Biochemist: The target is bacterial 6-carboxy-5,6,7,8-tetrahydropterin synthase: MYEVIITQPFVAAHRLKLYDGEWEPLHGHNWKVEVRLAGKDLDRIEVLIDFLEVKKELQAFLKEIDYTYLNENLKLEGRNPSAEVVAHWLFQNMKGKIQHPVARVTKVTVWETDDCAASYAEA

The starting nanobody, numbered sequentially along its chain, is: QVQLQESGGGLVQAGGSLRLSCAASGRTSSTLAMGWFRQAPGKEREFVTAIKLSDGSANYADSVKGRFTISRDNAKNTAYLQMNSLKPEDTAVYYCAGFVQNPYDKSDIDFYWGQGTQVTVSS

Structure prediction before any mutation:
Amino acid sequence: MYEVIITQPFVAAHRLKLYDGEWEPLHGHNWKVEVRLAGKDLDRIEVLIDFLEVKKELQAFLKEIDYTYLNENLKLEGRNPSAEVVAHWLFQNMKGKIQHPVARVTKVTVWETDDCAASYAEA
Amino acid sequence: QVQLQESGGGLVQAGGSLRLSCAASGRTSSTLAMGWFRQAPGKEREFVTAIKLSDGSANYADSVKGRFTISRDNAKNTAYLQMNSLKPEDTAVYYCAGFVQNPYDKSDIDFYWGQGTQVTVSS
């Protein structure tokens, strides 16, 4: 199984409704998004999927939420925009955008800090 | 460390226009973006728009797209919000916001707020 990995940053604010029902203070991060795609076969030039095409789709998508407030912009229907929820949202959108005969989006990882991340994956 | 001074609010009839200004002073070199949030009586503060200072790219809440335009003048450390085709539902206190990189943790973004300026749109 071959795997391709693309990362892109974005900046956004968020806040979570906590266990006591109170909102935490508004804060933001320099987020990093990692998208993993996998497939069994390479094409005639030994490539799984073009890095530039995946990067273009991810960049276009992230541009819509860059320097925004995720609580409003992700249409989460009452869900908190935790890193886990953002990863799932990005996974569903990238999965829908990438139509490739061999490669599939398998995992999205979202880094809130250099050392803290959350992922969503499908087998 | 960053201070924001807003101006330009007022009373206007529906269909009219206003232009808001927000001047930043103090330690502005770590400010990545400037923008506006608004808060109507009895409502939560909501995102309106933000502009990235490095390249001038901007994002807008769906409710204001096509009617509001944000711009910046980096020489004056000032952002401008041109509000056209105003509606009664645009009535709110408009708060300038600065997206500021945290000096101790580059993954964190702090927010600085102006004092707010009232915009009232009469029908």
């Amino acid at each position: 199984m071959y795997e391709v990995i693309i990362t892109q940053p974005f900046v956004a604010a968020h806040r979570l409704k906590l266990y006591d029902g109170e909102w935490e203070p508004l804060h933001g991060h320099n987020w990093k998004v990692e998208v993993r795609l996998a497939g069994k076969d390479l094409d005639r030039i030994e490539v799984l999927i073009d890095f530039l095409e995946v990067k273009k789709e991810l960049q276009a998508f992230l541009k819509e939420i860059d320097y925004t407030y995720l609580n409003e912009n992700l249409k989460l229907e009452g869900r908190n925009p935790s890193a886990e929820v953002v990863a799932h949202w990005l996974f569903q959108n990238m999965k829908g955008k990438i139509q490739h005969p061999v490669a599939r989006v398998t995992k999205v990882t979202v880094w809130e800090t250099d050392d803290c991340a959350a992922s969503y994956a499908e087998a | 460390q960053v201070q924001l001074q807003e101006s330009g609010g007022g009373l206007v009839q529906a269909g009219g226009s206003l232009r808001l200004s927000c001047a930043a002073s103090g330690r502005t070199s770590s400010t990545l973006a400037m923008g506006w949030f608004r808060q109507a009586p009895g409502k939560e503060r909501e995102f309106v728009t933000a502009i990235k200072l490095s390249d001038g790219s901007a994002n807008y809440a769906d409710s204001v797209k096509g009617r509001f335009t944000i711009s910046r003048d980096n020489a004056k450390n000032t952002a401008y919000l041109q509000m056209n085709s105003l509606k009664p539902e645009d009535t709110a206190v408009y708060y300038c916001a600065g997206f500021v990189q945290n000096p101790y943790d580059k993954s964190d973004i702090d927010f600085y707020w102006g004092q707010g300026t009232q915009v009232t749109v009469s029908s």

Structural biologist: All the structures here are models, and the binding outcomes are predicted from them rather than measured.

Biochemist: The first step pairs L32Q in CDR1 with D108Y in CDR3. What happens?

Structural biologist: Computed binding goes up sharply, and this becomes the parent. Gln32 keeps leucine's contact with target Tyr67 and adds a hydrogen bond to it. Tyr108 trades aspartate's hydrogen bond to target His29 for packing against His27, His29 and Thr113, which plausibly suits an aromatic ring. Salt bridges to target Asp66 and Lys75 disappear, apparently at tolerable cost. Either mutation could drive the gain.

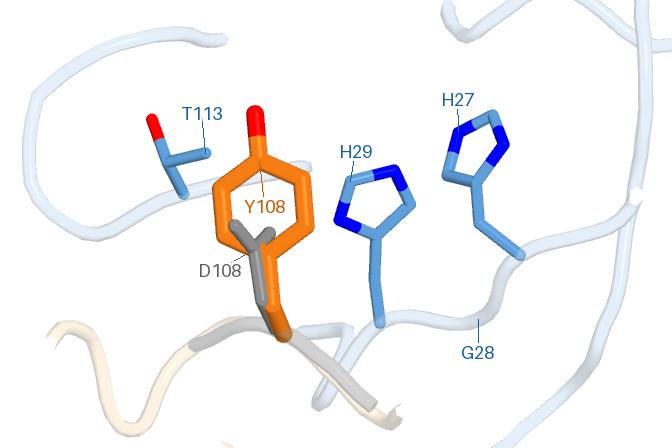
D108Y beside target His27, Gly28, His29 and Thr113, with the old side chain gray, the new one orange and target residues blue. Throughout, dashed lines are the polar contacts of just the one model drawn; the text follows the consensus of the predictions, so the two can differ.

Biochemist: What about I109V, also in CDR3?

Structural biologist: It is predicted to weaken binding, so the parent stays. Valine keeps the backbone hydrogen bond with target Gly28 and still touches Val11, but loses isoleucine's contacts with His29 and Asn30. The shorter side chain probably underfills the site.

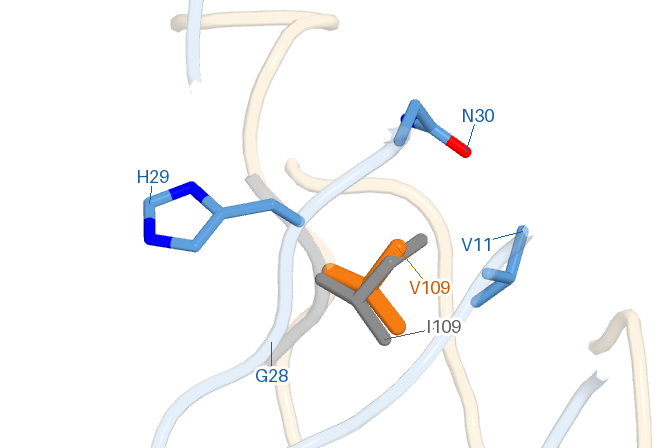
I109V with target Val11, Gly28, His29 and Asn30.

Biochemist: And K106R with F111Y, in the same loop?

Structural biologist: A large predicted loss, and both are dropped. Residue 106 bonds to target Asn30 through its backbone either way. Phe111 lies against target Ala13, Leu26 and His27, whereas tyrosine retains only Leu26. Its hydroxyl may fit this largely nonpolar patch poorly, though arginine could contribute.

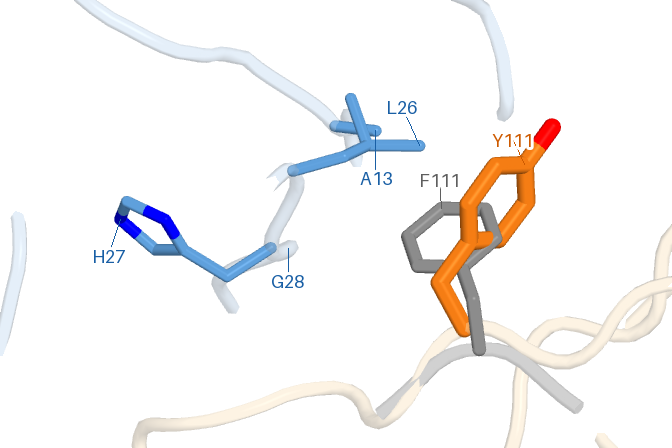
F111Y with target Ala13, Leu26, His27 and Gly28.

Biochemist: What does S107G do there?

Structural biologist: Computed binding is essentially unchanged, and the parent keeps serine. Glycine gives up contact with target Thr113, preserves the backbone pairing with Asn30 and adds a backbone hydrogen bond to His29. The main chain seems to do the work here.

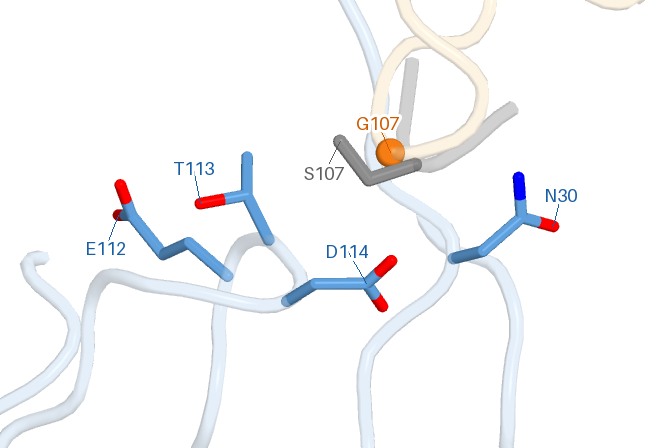
S107G with target Asn30, Glu112, Thr113 and Asp114.

Biochemist: Next come F99Q and S107A, both in CDR3.

Structural biologist: The predicted effect is negative, so neither is kept. Alanine preserves serine's contacts and adds a backbone bond to target His29. Gln99, however, only grazes target Val11 and Tyr67, where phenylalanine rested against Tyr67. Losing that aromatic pairing is the likelier cause.

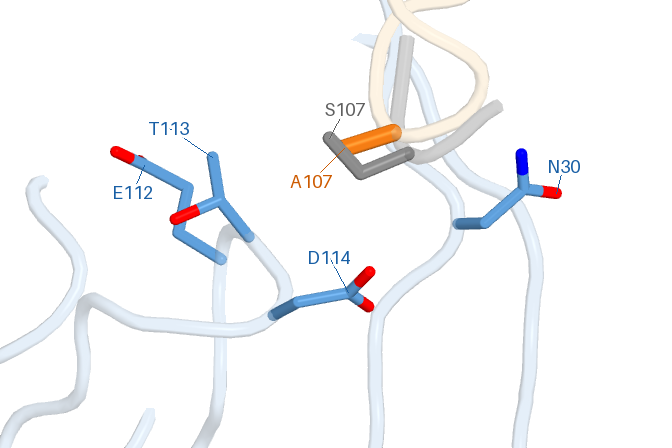
S107A with target Asn30, Glu112, Thr113 and Asp114.

Biochemist: How does F111L fare?

Structural biologist: It is predicted to strengthen binding and joins the parent. Leucine stays against target Leu26 and His27 but lets go of Ala13. Meanwhile, binder Gln101 gains a hydrogen bond to target Asn30, and Ser107 one to the Asp114 backbone. Perhaps the smaller hydrophobic group lets CDR3 settle better; its own contacts don't explain the gain.

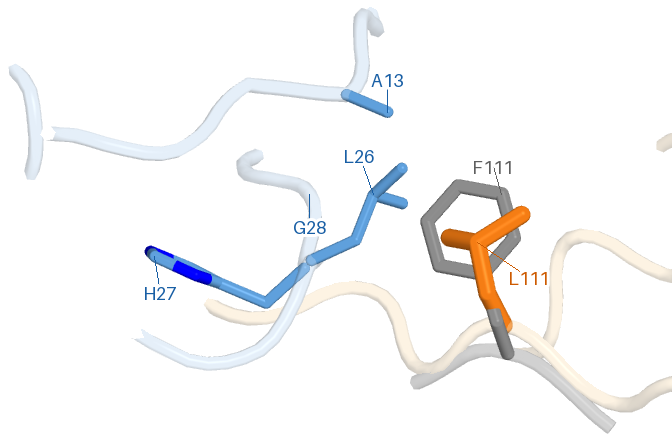
F111L with target Ala13, Leu26, His27 and Gly28.

Biochemist: Now K52L in CDR2, together with I109L?

Structural biologist: They are predicted to diminish binding greatly and are discarded. In the parent, Lys52 leans on target Tyr67, and Ile109 spans Val11 and Gly28 through Asn30. The mutant cannot be placed reliably on the target, so its contacts and the cause remain uncertain.

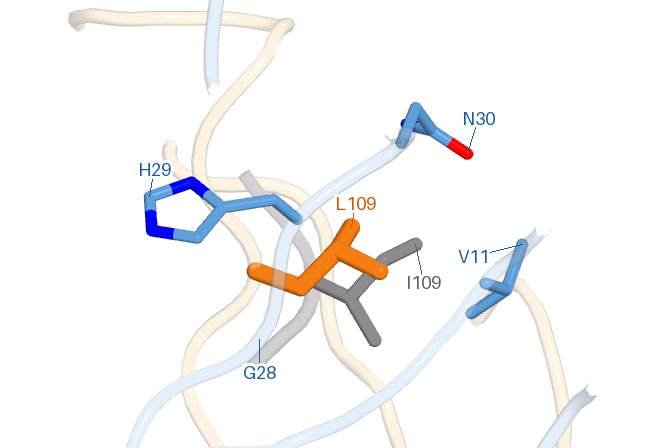
I109L with target Val11, Gly28, His29 and Asn30.

Biochemist: What if A33G in CDR1 accompanies S107G?

Structural biologist: That gives a predicted gain, and both carry forward. Gly33 largely withdraws from target Tyr67, but binder Phe47 now reaches that ring, while Gln32 adds hydrogen bonds to Tyr67 and target Asn30. Removing the methyl may let these neighbors close in. Gly107 sheds serine's contacts with target Thr113 and Asp114 but keeps its backbone bonds. The earlier neutral result for S107G points toward A33G, although the parent has changed since.

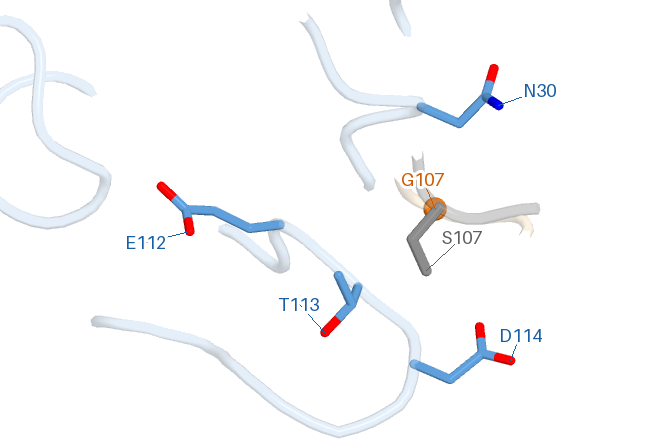
S107G with target Asn30, Glu112, Thr113 and Asp114.

Biochemist: And G107R with Y108T?

Structural biologist: Computed binding goes down, and the parent stands. Arg107 forms a salt bridge with target Asp114 and touches Glu112 and Thr113, but brings its positive charge near target Lys32. Thr108 loses tyrosine's packing against target His27 and His29. Repulsion, the missing ring or both may outweigh the new bridge.

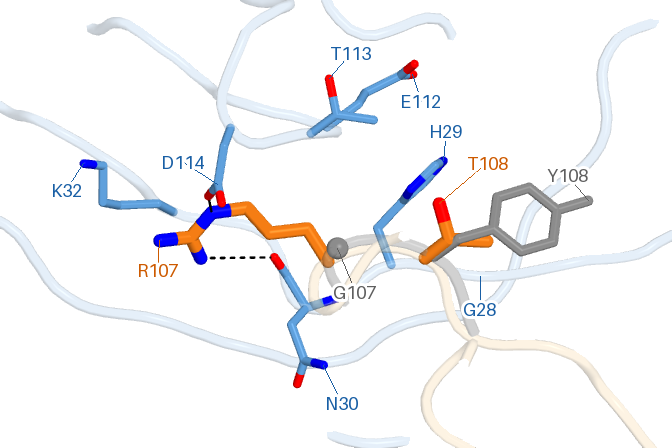
G107R and Y108T with target Gly28, His29, Asn30, Lys32, Glu112, Thr113 and Asp114.

Biochemist: How about N59T in CDR2, plus Y108F?

Structural biologist: The predicted effect is strongly negative, so both are rejected. Asn59 hydrogen-bonds to the target backbone at Lys63 and Asp66; the shorter threonine bonds at Asp66 and Tyr67 instead. Phe108 still meets both target histidines. That suggests the lost Lys63 bond matters, though the missing tyrosine hydroxyl may too.

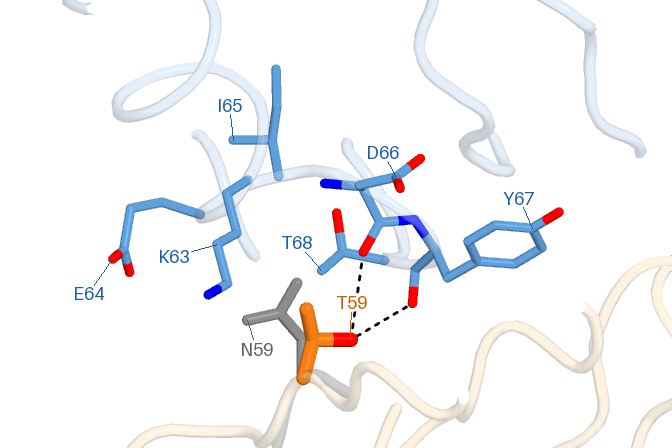
N59T with target Lys63, Glu64, Ile65, Asp66, Tyr67 and Thr68.

Biochemist: What comes of G107A with I109T?

Structural biologist: The pair is predicted to weaken binding substantially and is not retained. Ala107 touches target Thr113 but loses the backbone bond to His29. Thr109 gains a hydrogen bond to target Asn30 and contact with Val11, yet gives up packing against His29 and Asn30. As with valine, a shorter side chain may leave space unfilled.

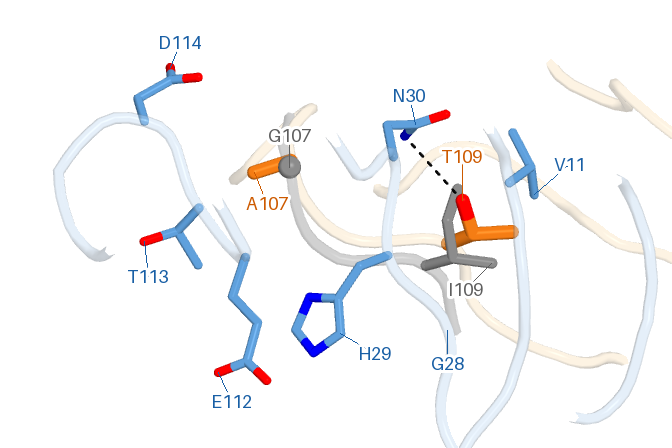
I109T and G107A with target Val11, Gly28, His29, Asn30, Glu112, Thr113 and Asp114.

Biochemist: And G107N alone?

Structural biologist: A predicted loss, so glycine stays. Asparagine reaches target Thr113 and Asp114, hydrogen-bonding to the latter's backbone. However, the bond to target His29 goes, as do binder Gln32's recently acquired hydrogen bonds. The added bulk may shift the binder slightly.

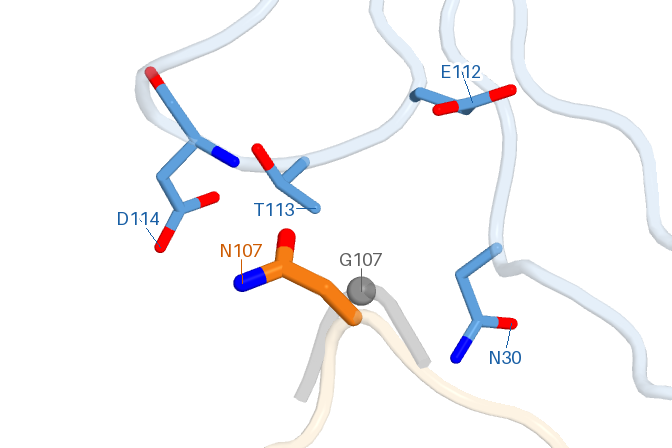
G107N with target Asn30, Glu112, Thr113 and Asp114.

Biochemist: Suppose Y108F comes with N59R?

Structural biologist: Computed binding falls steeply, and the parent is unchanged. Arg59 still touches target Thr68 but makes neither of asparagine's bonds to the target backbone, and the binder's hold around Tyr67 loosens. Phe108 keeps its histidine contacts. Arginine may be too long here, but both substitutions at 59 include Y108F, so the blame stays unresolved.

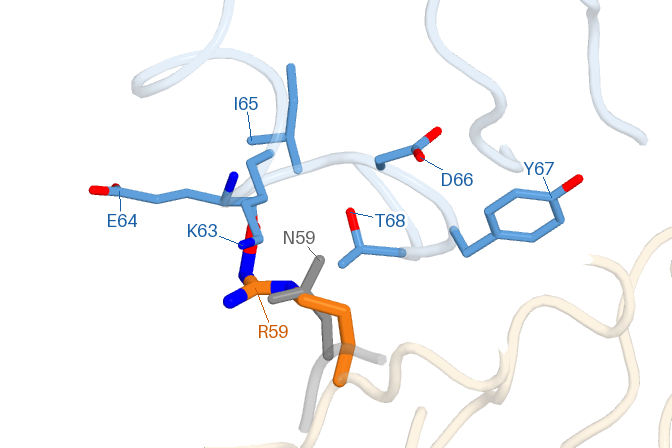
N59R with target Lys63, Glu64, Ile65, Asp66, Tyr67 and Thr68.

Biochemist: What of F99D with Y108A?

Structural biologist: They are predicted to diminish binding markedly, and neither stays. Asp99 scarcely reaches target Tyr67, Ala108 only brushes Gly28 and His29, and binder Gln32 loses several contacts. Removing both rings probably strips packing from separate parts of the interface.

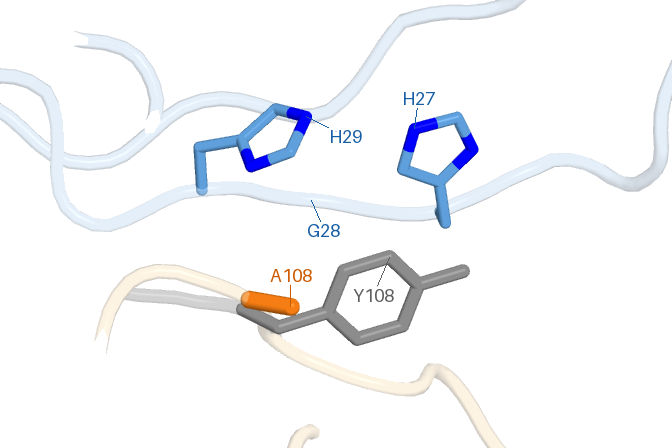
Y108A with target His27, Gly28 and His29.

Biochemist: And G107F with L111F?

Structural biologist: The predicted effect is negative, so the parent remains. Phe107 lies along target Glu112, Thr113 and Asp114, a polar surface for a hydrophobic ring, and loses the backbone bond to His29. Phe111 touches target Ala13 and His27 as well as Leu26, but this reverses an earlier favorable mutation. Either change could be responsible.

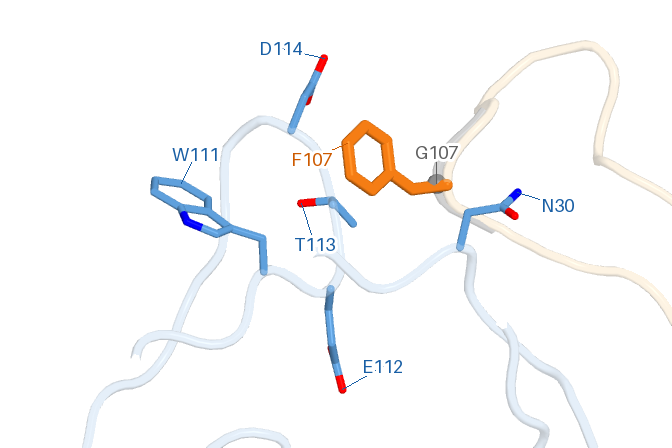
G107F with target Asn30, Trp111, Glu112, Thr113 and Asp114.

Biochemist: Which design comes out best overall?

Structural biologist: The one carrying L32Q, A33G, S107G, D108Y and F111L, with a confidently modeled interface and a large predicted gain over the start: QVQLQESGGGLVQAGGSLRLSCAASGRTSSTQGMGWFRQAPGKEREFVTAIKLSDGSANYADSVKGRFTISRDNAKNTAYLQMNSLKPEDTAVYYCAGFVQNPYDKGYIDLYWGQGTQVTVSS

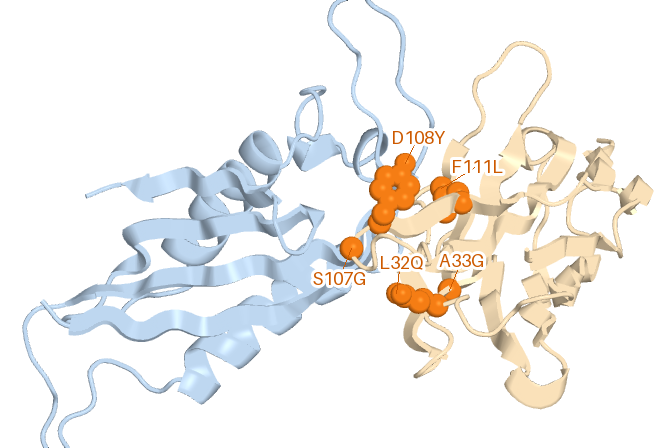
The final complex, with the target pale blue, the binder pale orange and side chains that differ from the start as orange spheres.

Biochemist: So what does this target want from a binder?

Structural biologist: Along target Leu26 to Asn30, the predictions favor CDR3 backbone pairing through residues 107 and 109. They prefer a small residue at 107, tyrosine at 108 against the histidines, isoleucine at 109, and leucine rather than an aromatic at 111.

Around target Tyr67, they favor hydrogen-bonding Gln32 beside a compact Gly33, with the rings of Phe47 and Phe99 supplying packing and Asn59 bonding to the nearby target backbone. Much of that evidence comes from paired mutations.

They argue against shortening 109, replacing the rings at 99 or 108 with smaller side chains, and adding bulk at 107, even when it brings a new hydrogen bond or salt bridge.